How does a binder grip a helical surface on which greasy and polar side chains lie side by side? Methionines, leucines and valines offer something to bury, but their polar neighbors give up water when covered and need hydrogen-bond partners in return. That is the problem posed by our target, subunit IIA of a PTS lactose/cellobiose transporter from Bacillota, and our binder is a nanobody. Every structure and effect we discuss is a model's prediction, and none has been checked at the bench.

Here is the target: METETEQHIMGIILHSGEANKKAFAALGEVRKRNFEQARALIKEASKESVQAHKVQTKLMQQEADDQKLEMNLLVVHAQDHLMNSLLTIDLIEELIEVFYELHH

And here is the starting nanobody: QVQLQESGGGLVEAGGSLRLSCLGSGLSSSILQMGWFRQAPGKEREFVASILWSRGLTNYADSVKGRFTISRDNAKNTVYLQMSSLKPEDTAVYYCAGMSWGLRLVWGQGTQVTVSS

Predicted starting complex, target first:
């Protein structure tokens, strides 16, 4: 049985995973020299991160209302996924521009 | 020990602007996300805006989108809330909050914002 809190925690993980998937797909387009498509995909990856951040903000709001969560380890795991996805997006975004400059 | 100190509140005319600051000290390196909340008299505290500390991603309550901007200066351990096009319904005590790993929260003391018509 999933609680609303567990669904939010899983939402962070799922959106972070989608962000990673789209970011690596963007790097794949760079290998084909499709820089416009690569930039579009990294933008889509960023939208997934915004969704994950929105879910984390809902958890912050729940904690602010003194609804203490007993799922601290699972929350830390989800926060780890989110932080990793942000690093992945930042790194691949830089790689897109580095390879663009190398081809021009 | 993490401590948050808000500043910048005051009285402002409707349509005006005001900039709030939240200075953090202590365990600021453990803070993952900062936020602003507000509470008007007789109402429950409500979310205003949040910012992911490391990457600057932001979220806003619908009631303030397009009028308020949250930002941060990592070097100064400071979060800002730029408020513009202020309305009397924005009158409240504004609180800064920091969220660390595992949803542990720390709060500032609050700063009063009063918007006159």
């Amino acid at each position: 049985m999933e609680t609303e809190t567990e669904q939010h925690i899983m939402g962070i993980i799922l959106h972070s995973g989608e962000a990673n998937k789209k970011a690596f797909a963007a790097l794949g387009e760079v290998r084909k020299r499709n820089f416009e498509q690569a930039r579009a995909l990294i933008k889509e990856a960023s939208k997934e991160s915004v969704q994950a951040h929105k879910v984390q903000t809902k958890l912050m709001q729940q904690e602010a209302d003194d609804q203490k969560l007993e799922m601290n380890l699972l929350v830390v795991h989800a926060q780890d996924h989110l932080m990793n996805s942000l690093l992945t997006i930042d790194l691949i975004e830089e790689l897109i521009e580095v390879f663009y400059e190398l081809h021009h | 020990q993490v401590q948050l100190q808000e500043s910048g509140g005051g009285l402002v005319e409707a349509g005006g602007s005001l900039r709030l600051s939240c200075l953090g000290s202590g365990l600021s390196s453990s803070i993952l996300q900062m936020g602003w909340f507000r509470q008007a008299p007789g109402k429950e505290r409500e979310f205003v805006a949040s910012i992911l500390w490391s990457r600057g991603l932001t979220n806003y309550a619908d009631s303030v989108k397009g009028r308020f901007t949250i930002s941060r200066d990592n070097a100064k351990n400071t979060v800002y809330l730029q408020m513009s096009s202020l309305k009397p319904e924005d009158t409240a005590v504004y609180y800064c909050a920091g969220m660390s790993w595992g949803l542990r929260l720390v709060w500032g003391q609050g700063t009063q914002v009063t918007v006159s018509s």

We number sequentially along each chain, without an antibody numbering scheme. At the outset, the nanobody's Q33, S50 and N59 hydrogen-bond to a polar patch formed by the target's H53, Q56 and T57. Framework and CDR3 residues gather around target M60 and A64, binder W101 lies against target Q79 and M83, and binder R55 reaches target D90. Each mutant is built on the current lead and compared with it, beginning with this design.

We start in CDR3 with L103Y, which is predicted to weaken binding. The leucine rests against the target's L59, E63, L69 and V75, a mostly nonpolar cluster. With tyrosine, the model cannot place the nanobody reliably, so we have no new contacts to read. Plausibly, the large, rigid ring does not fit here.

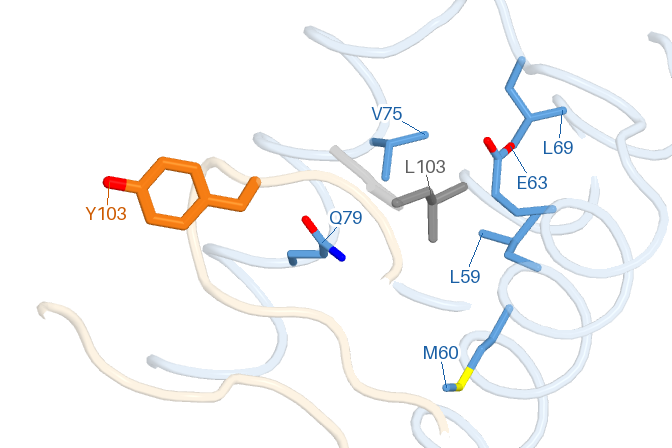
L103Y, with the mutant laid onto the earlier design's pose near target L59, E63, L69 and V75; the old side chain is gray, the new one orange and the target's residues blue. The close-ups each come from a single predicted structure, whose polar contacts are dashed; the description keeps to bonds found in a majority of the models.

M99E, also in CDR3, is a predicted loss. Methionine touches target Q56 and M60, whereas the glutamate mutant has no dependable pose. A carboxylate is costly to strip of water, and neither of those neighbors offers a positive charge in compensation, which may be the difficulty.

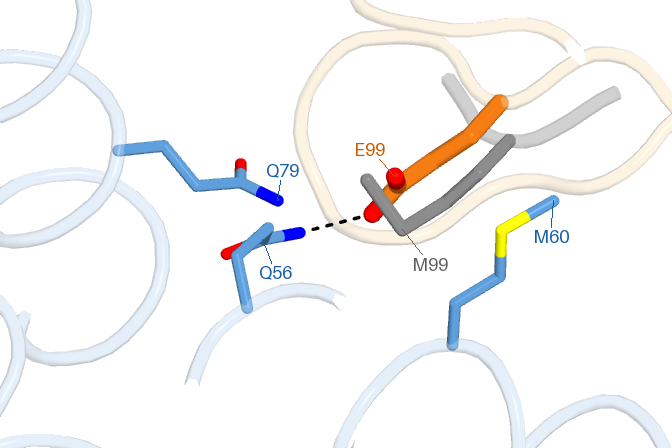
M99E, shown with target Q56, M60 and Q79.

Combining L57D with L105F leaves predicted binding about where it was. In CDR2, residue 57 trades target S49 and H53 for V50. In CDR3, the phenylalanine keeps target M60 and E63, gives up A64 and reaches L59 and L69. Binder W101 gains a hydrogen bond to target D80, while binder N59 loses its bond to H53. Gains and losses may simply cancel, and we keep the starting design.

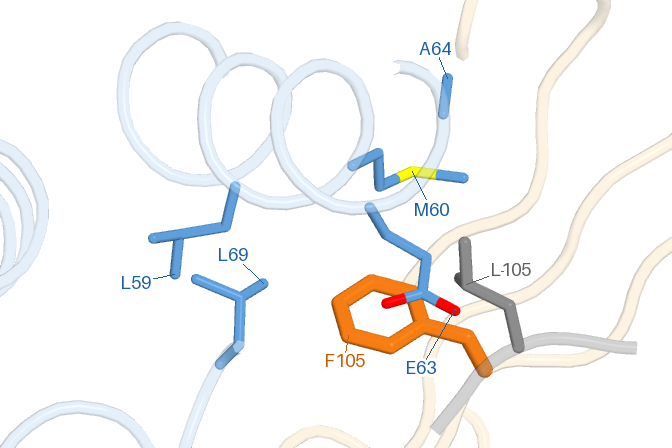
L105F, shown with target L59, M60, E63, A64 and L69.

With Q33L in CDR1, the nanobody is less likely to bind, by the model. The glutamine hydrogen-bonds to target H53, Q56 and T57 and touches M60; the leucine mutant yields no trustworthy complex. Leucine is similar in size but its side chain cannot hydrogen-bond, so we infer that this patch needs a polar partner.

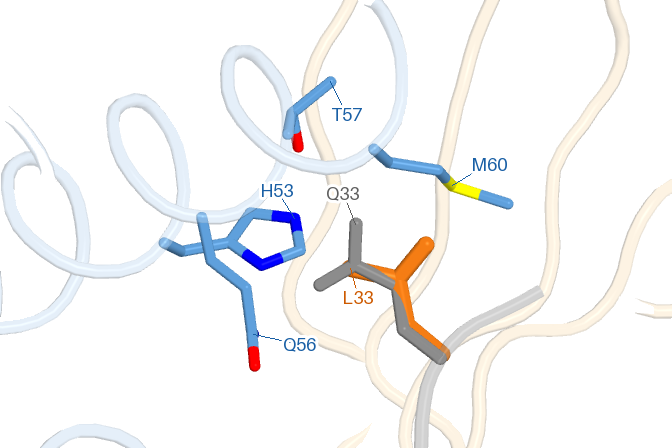
Q33L, shown with target H53, Q56, T57 and M60.

R55N in CDR2 makes little predicted difference. Arginine leans on target L86 and forms a salt bridge with D90, while the shorter asparagine only grazes L86. The salt bridge therefore seems to be worth little overall, as often happens when water competes for both charges. The current lead stays.

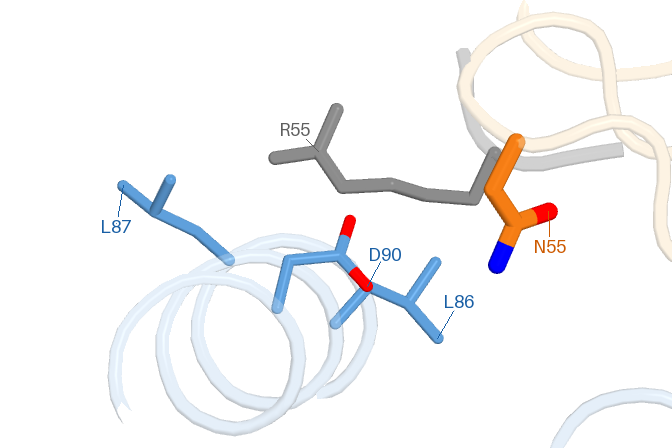
R55N, shown with target L86, L87 and D90.

Next come S50D and R55H, which together are predicted to strengthen binding. Serine 50 hydrogen-bonds to target T57; aspartate keeps that bond, sits snugly against the threonine and adds a bond to H53. Histidine 55 stays against target L86 and replaces the salt bridge to D90 with a hydrogen bond. Meanwhile, binder Q33 lets go of its bonds to H53 and T57. A carboxylate may suit these donors well, but we cannot divide the credit between the mutations. Both go into the current lead.

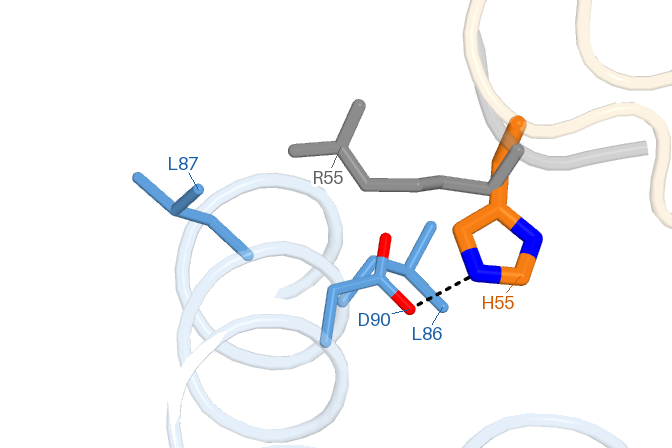
R55H, shown with target L86, L87 and D90.

The pair Q33E and M99Q brings a predicted gain. Glutamate 33 retains the hydrogen bond to target Q56 and the contact with M60, and it bonds to H53, which binder D50 now releases. Glutamine 99 no longer touches target E63 as the methionine did, but it stays against M60 and adds a hydrogen bond to Q56. Both side chains thus offer a polar tip to the polar patch while also touching the methionine. That may explain the gain, although neither mutation is tested alone. We carry both forward.

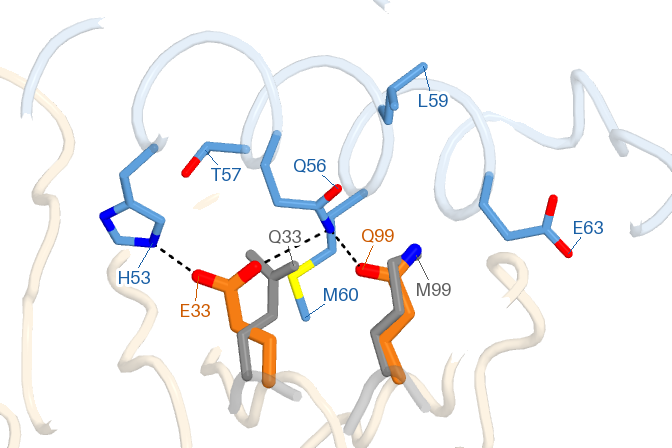
Q33E and M99Q, shown with target H53, Q56, T57, L59, M60 and E63.

Back in CDR3, L103F is predicted to destabilize the complex. Leucine contacts target L59, L69 and V75, but phenylalanine leaves them for M71, and binder E33 loses its hydrogen bond to Q56. Since this ring lacks tyrosine's hydroxyl, bulk or shape is the likelier problem common to both.

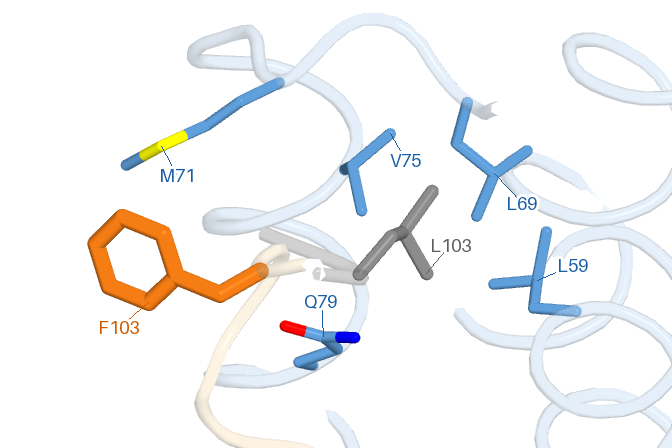
L103F, shown with target L59, L69, M71, V75 and Q79.

A mutant carrying L52F and W101K is less likely to bind, according to the model. Phenylalanine 52 keeps the leucine's contacts with target H53 and M83 and adds L82 and L86. Lysine 101 keeps Q79, touches V76 and forms a salt bridge with D80, but abandons the tryptophan's contact with M83. On paper this looks like a richer interface. Perhaps a flexible, charged chain replaces a broad ring poorly, or perhaps the phenylalanine crowds its neighbors; the contacts do not decide.

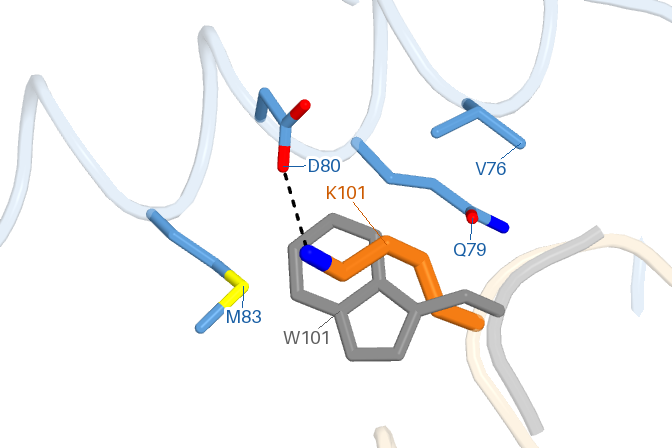
W101K, shown with target V76, Q79, D80 and M83.

For Q99R, the prediction is weaker binding. Arginine forms a salt bridge with target E63 but gives up the glutamine's hydrogen bond to Q56 and its contact with M60. Binder E33 also loses its bond to target H53, which binder N59 picks up. With both charges now tried at position 99, a neutral side chain that stays beside M60 appears to suit it better.

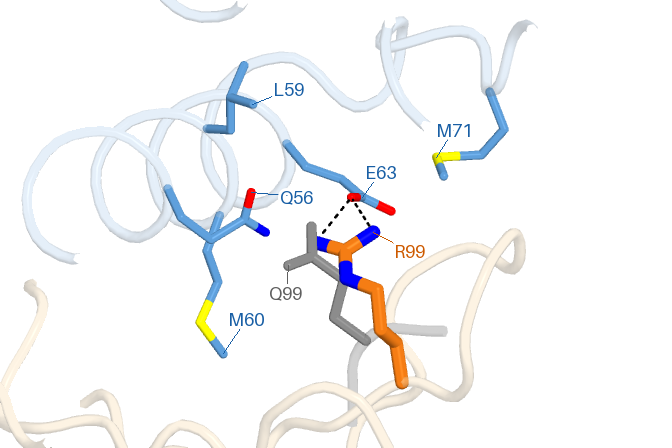
Q99R, shown with target Q56, L59, M60, E63 and M71.

N59S together with Q99S is a large predicted loss. In the current lead, binder N59 hydrogen-bonds to target T57, whereas serine only brushes H53, K54 and T57. Serine 99 still touches target M60 but makes no bond to Q56, and binder D50 loosens against T57 and M60. Serine is polar, yet apparently too short to make these bonds. How much each mutation costs remains open.

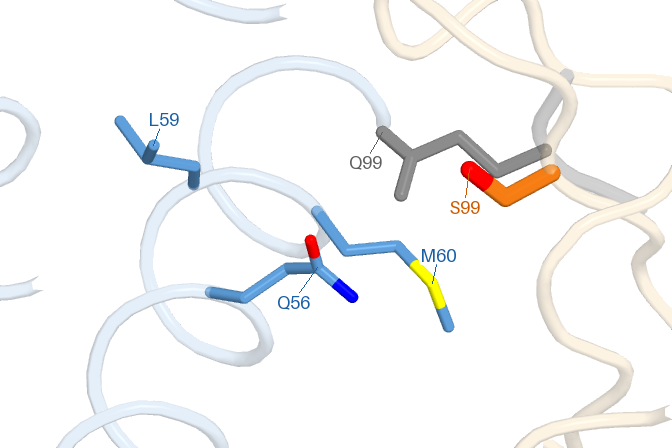
Q99S, shown with target Q56, L59 and M60.

Introducing L32Q and L57I is predicted to weaken binding. Leucine 32 in CDR1 lies against target Q79 and M83, while glutamine finds no lasting partner. At position 57, isoleucine keeps target H53 but loses V50. Binder L52 also slips off M83, and E33 loses its bond to Q56. Poorer cover of the methionine is one possible cause, though either mutation could be responsible.

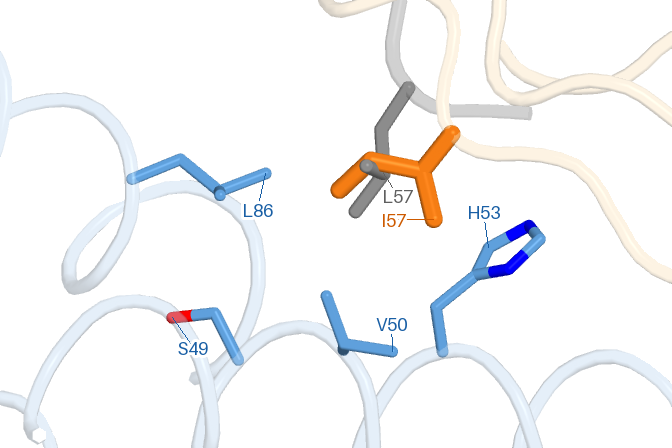
L57I, shown with target S49, V50, H53 and L86.

L52S with L105H is predicted to destabilize the complex severely. Leucine 52 covers target H53 and M83, and leucine 105 covers M60, E63 and A64. Once both are replaced, the model finds no convincing arrangement for the two proteins. Each mutation puts a polar group where a leucine met a methionine, so lost hydrophobic burial is a reasonable guess for the pair.

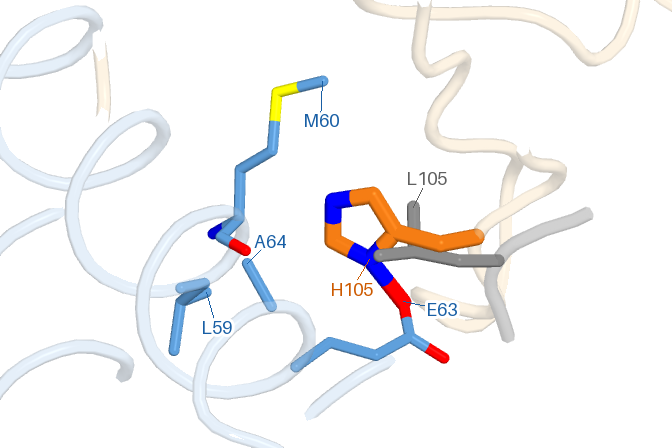
L105H, shown with target L59, M60, E63 and A64.

When S54T accompanies L57I in CDR2, the result is a predicted loss. Serine and threonine at position 54 both merely skim target M83. Isoleucine 57 keeps H53 and exchanges V50 for L86, and binder E33 again loses its bond to target Q56. The recurrence casts suspicion on isoleucine, which branches closer to the backbone than leucine, but we never see it in isolation.

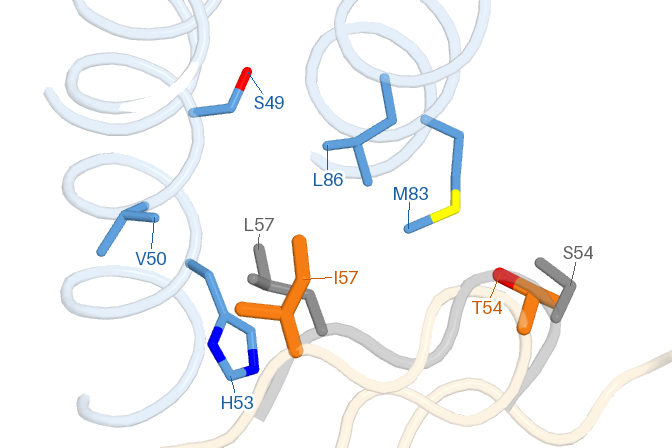
L57I and S54T, shown with target S49, V50, H53, M83 and L86.

G35L and H55P make the nanobody much less likely to bind, by the model. Glycine 35 hardly reaches target M60; leucine does, but binder E33, F37 and D50 all lose contact with that methionine. Proline 55 holds neither target L86 nor D90, both of which histidine engages. Since asparagine at 55 was tolerated with little contact, crowding by leucine or backbone strain from proline seems likelier than those missing contacts alone.

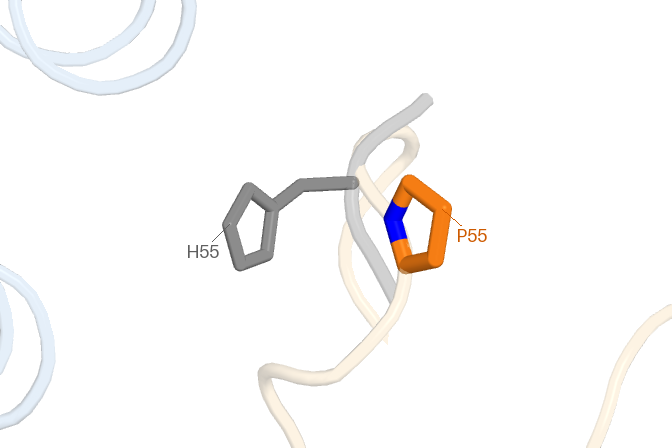
H55P, with the old binder laid onto the new pose and no target residue near enough to be drawn.

L103G is predicted to stabilize the complex. The leucine's contacts with target L59, L69 and V75 disappear, and glycine has only a faint brush with E63. The contacts do not explain this gain. Glycine may let CDR3 relax or relieve crowding, which would fit the losses with tyrosine and phenylalanine. This mutant becomes the current lead.

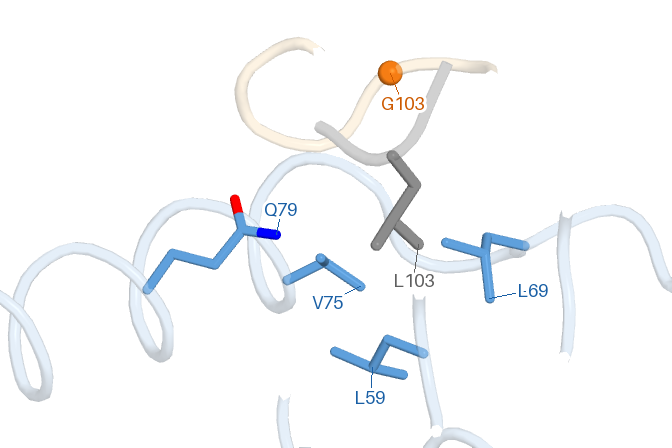
L103G, shown with target L59, L69, V75 and Q79.

That design is our best overall. It carries Q33E, S50D, R55H, M99Q and L103G, its interface is modelled with confidence, and it is predicted to bind far better than the starting nanobody.

Its sequence is: QVQLQESGGGLVEAGGSLRLSCLGSGLSSSILEMGWFRQAPGKEREFVADILWSHGLTNYADSVKGRFTISRDNAKNTVYLQMSSLKPEDTAVYYCAGQSWGGRLVWGQGTQVTVSS

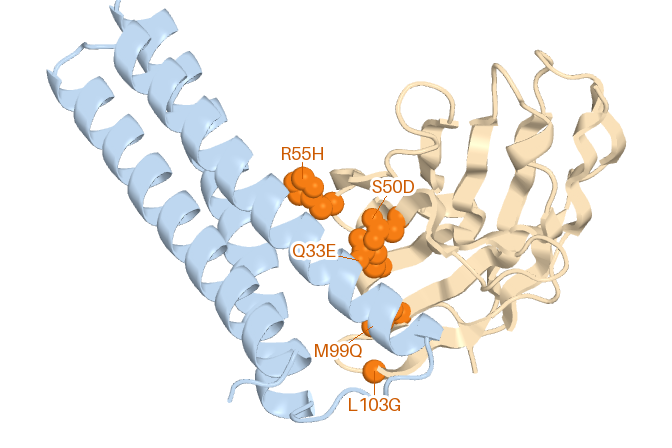
The whole final complex, with the target pale blue, the binder pale orange and the side chains that differ from the start as orange spheres.

So what does this target want? The predictions favor polar side chains with enough reach at its H53, Q56 and T57, supplied by binder E33, D50, N59 and Q99, with position 99 left uncharged. They favor hydrophobic cover around that network: binder F37, L105 and W107 over the target's M60 and A64 region, F47 against T57 and Q61, and L32, L52 and W101 over M83. Binder L57 lies along target V50, H53 and L86, and the backbone of G102 hydrogen-bonds to target Q79. Histidine serves at binder position 55 without a salt bridge, and glycine is preferred at 103.

The predictions argue against aromatic rings at 103, leucine at 33 and trading the contacts of Q99 for a salt bridge. More tentatively, because these mutations come in pairs, they discourage shortening residues 59 and 99, replacing the hydrophobic cover with polar groups, adding bulk at 35, and placing proline at 55 or isoleucine at 57.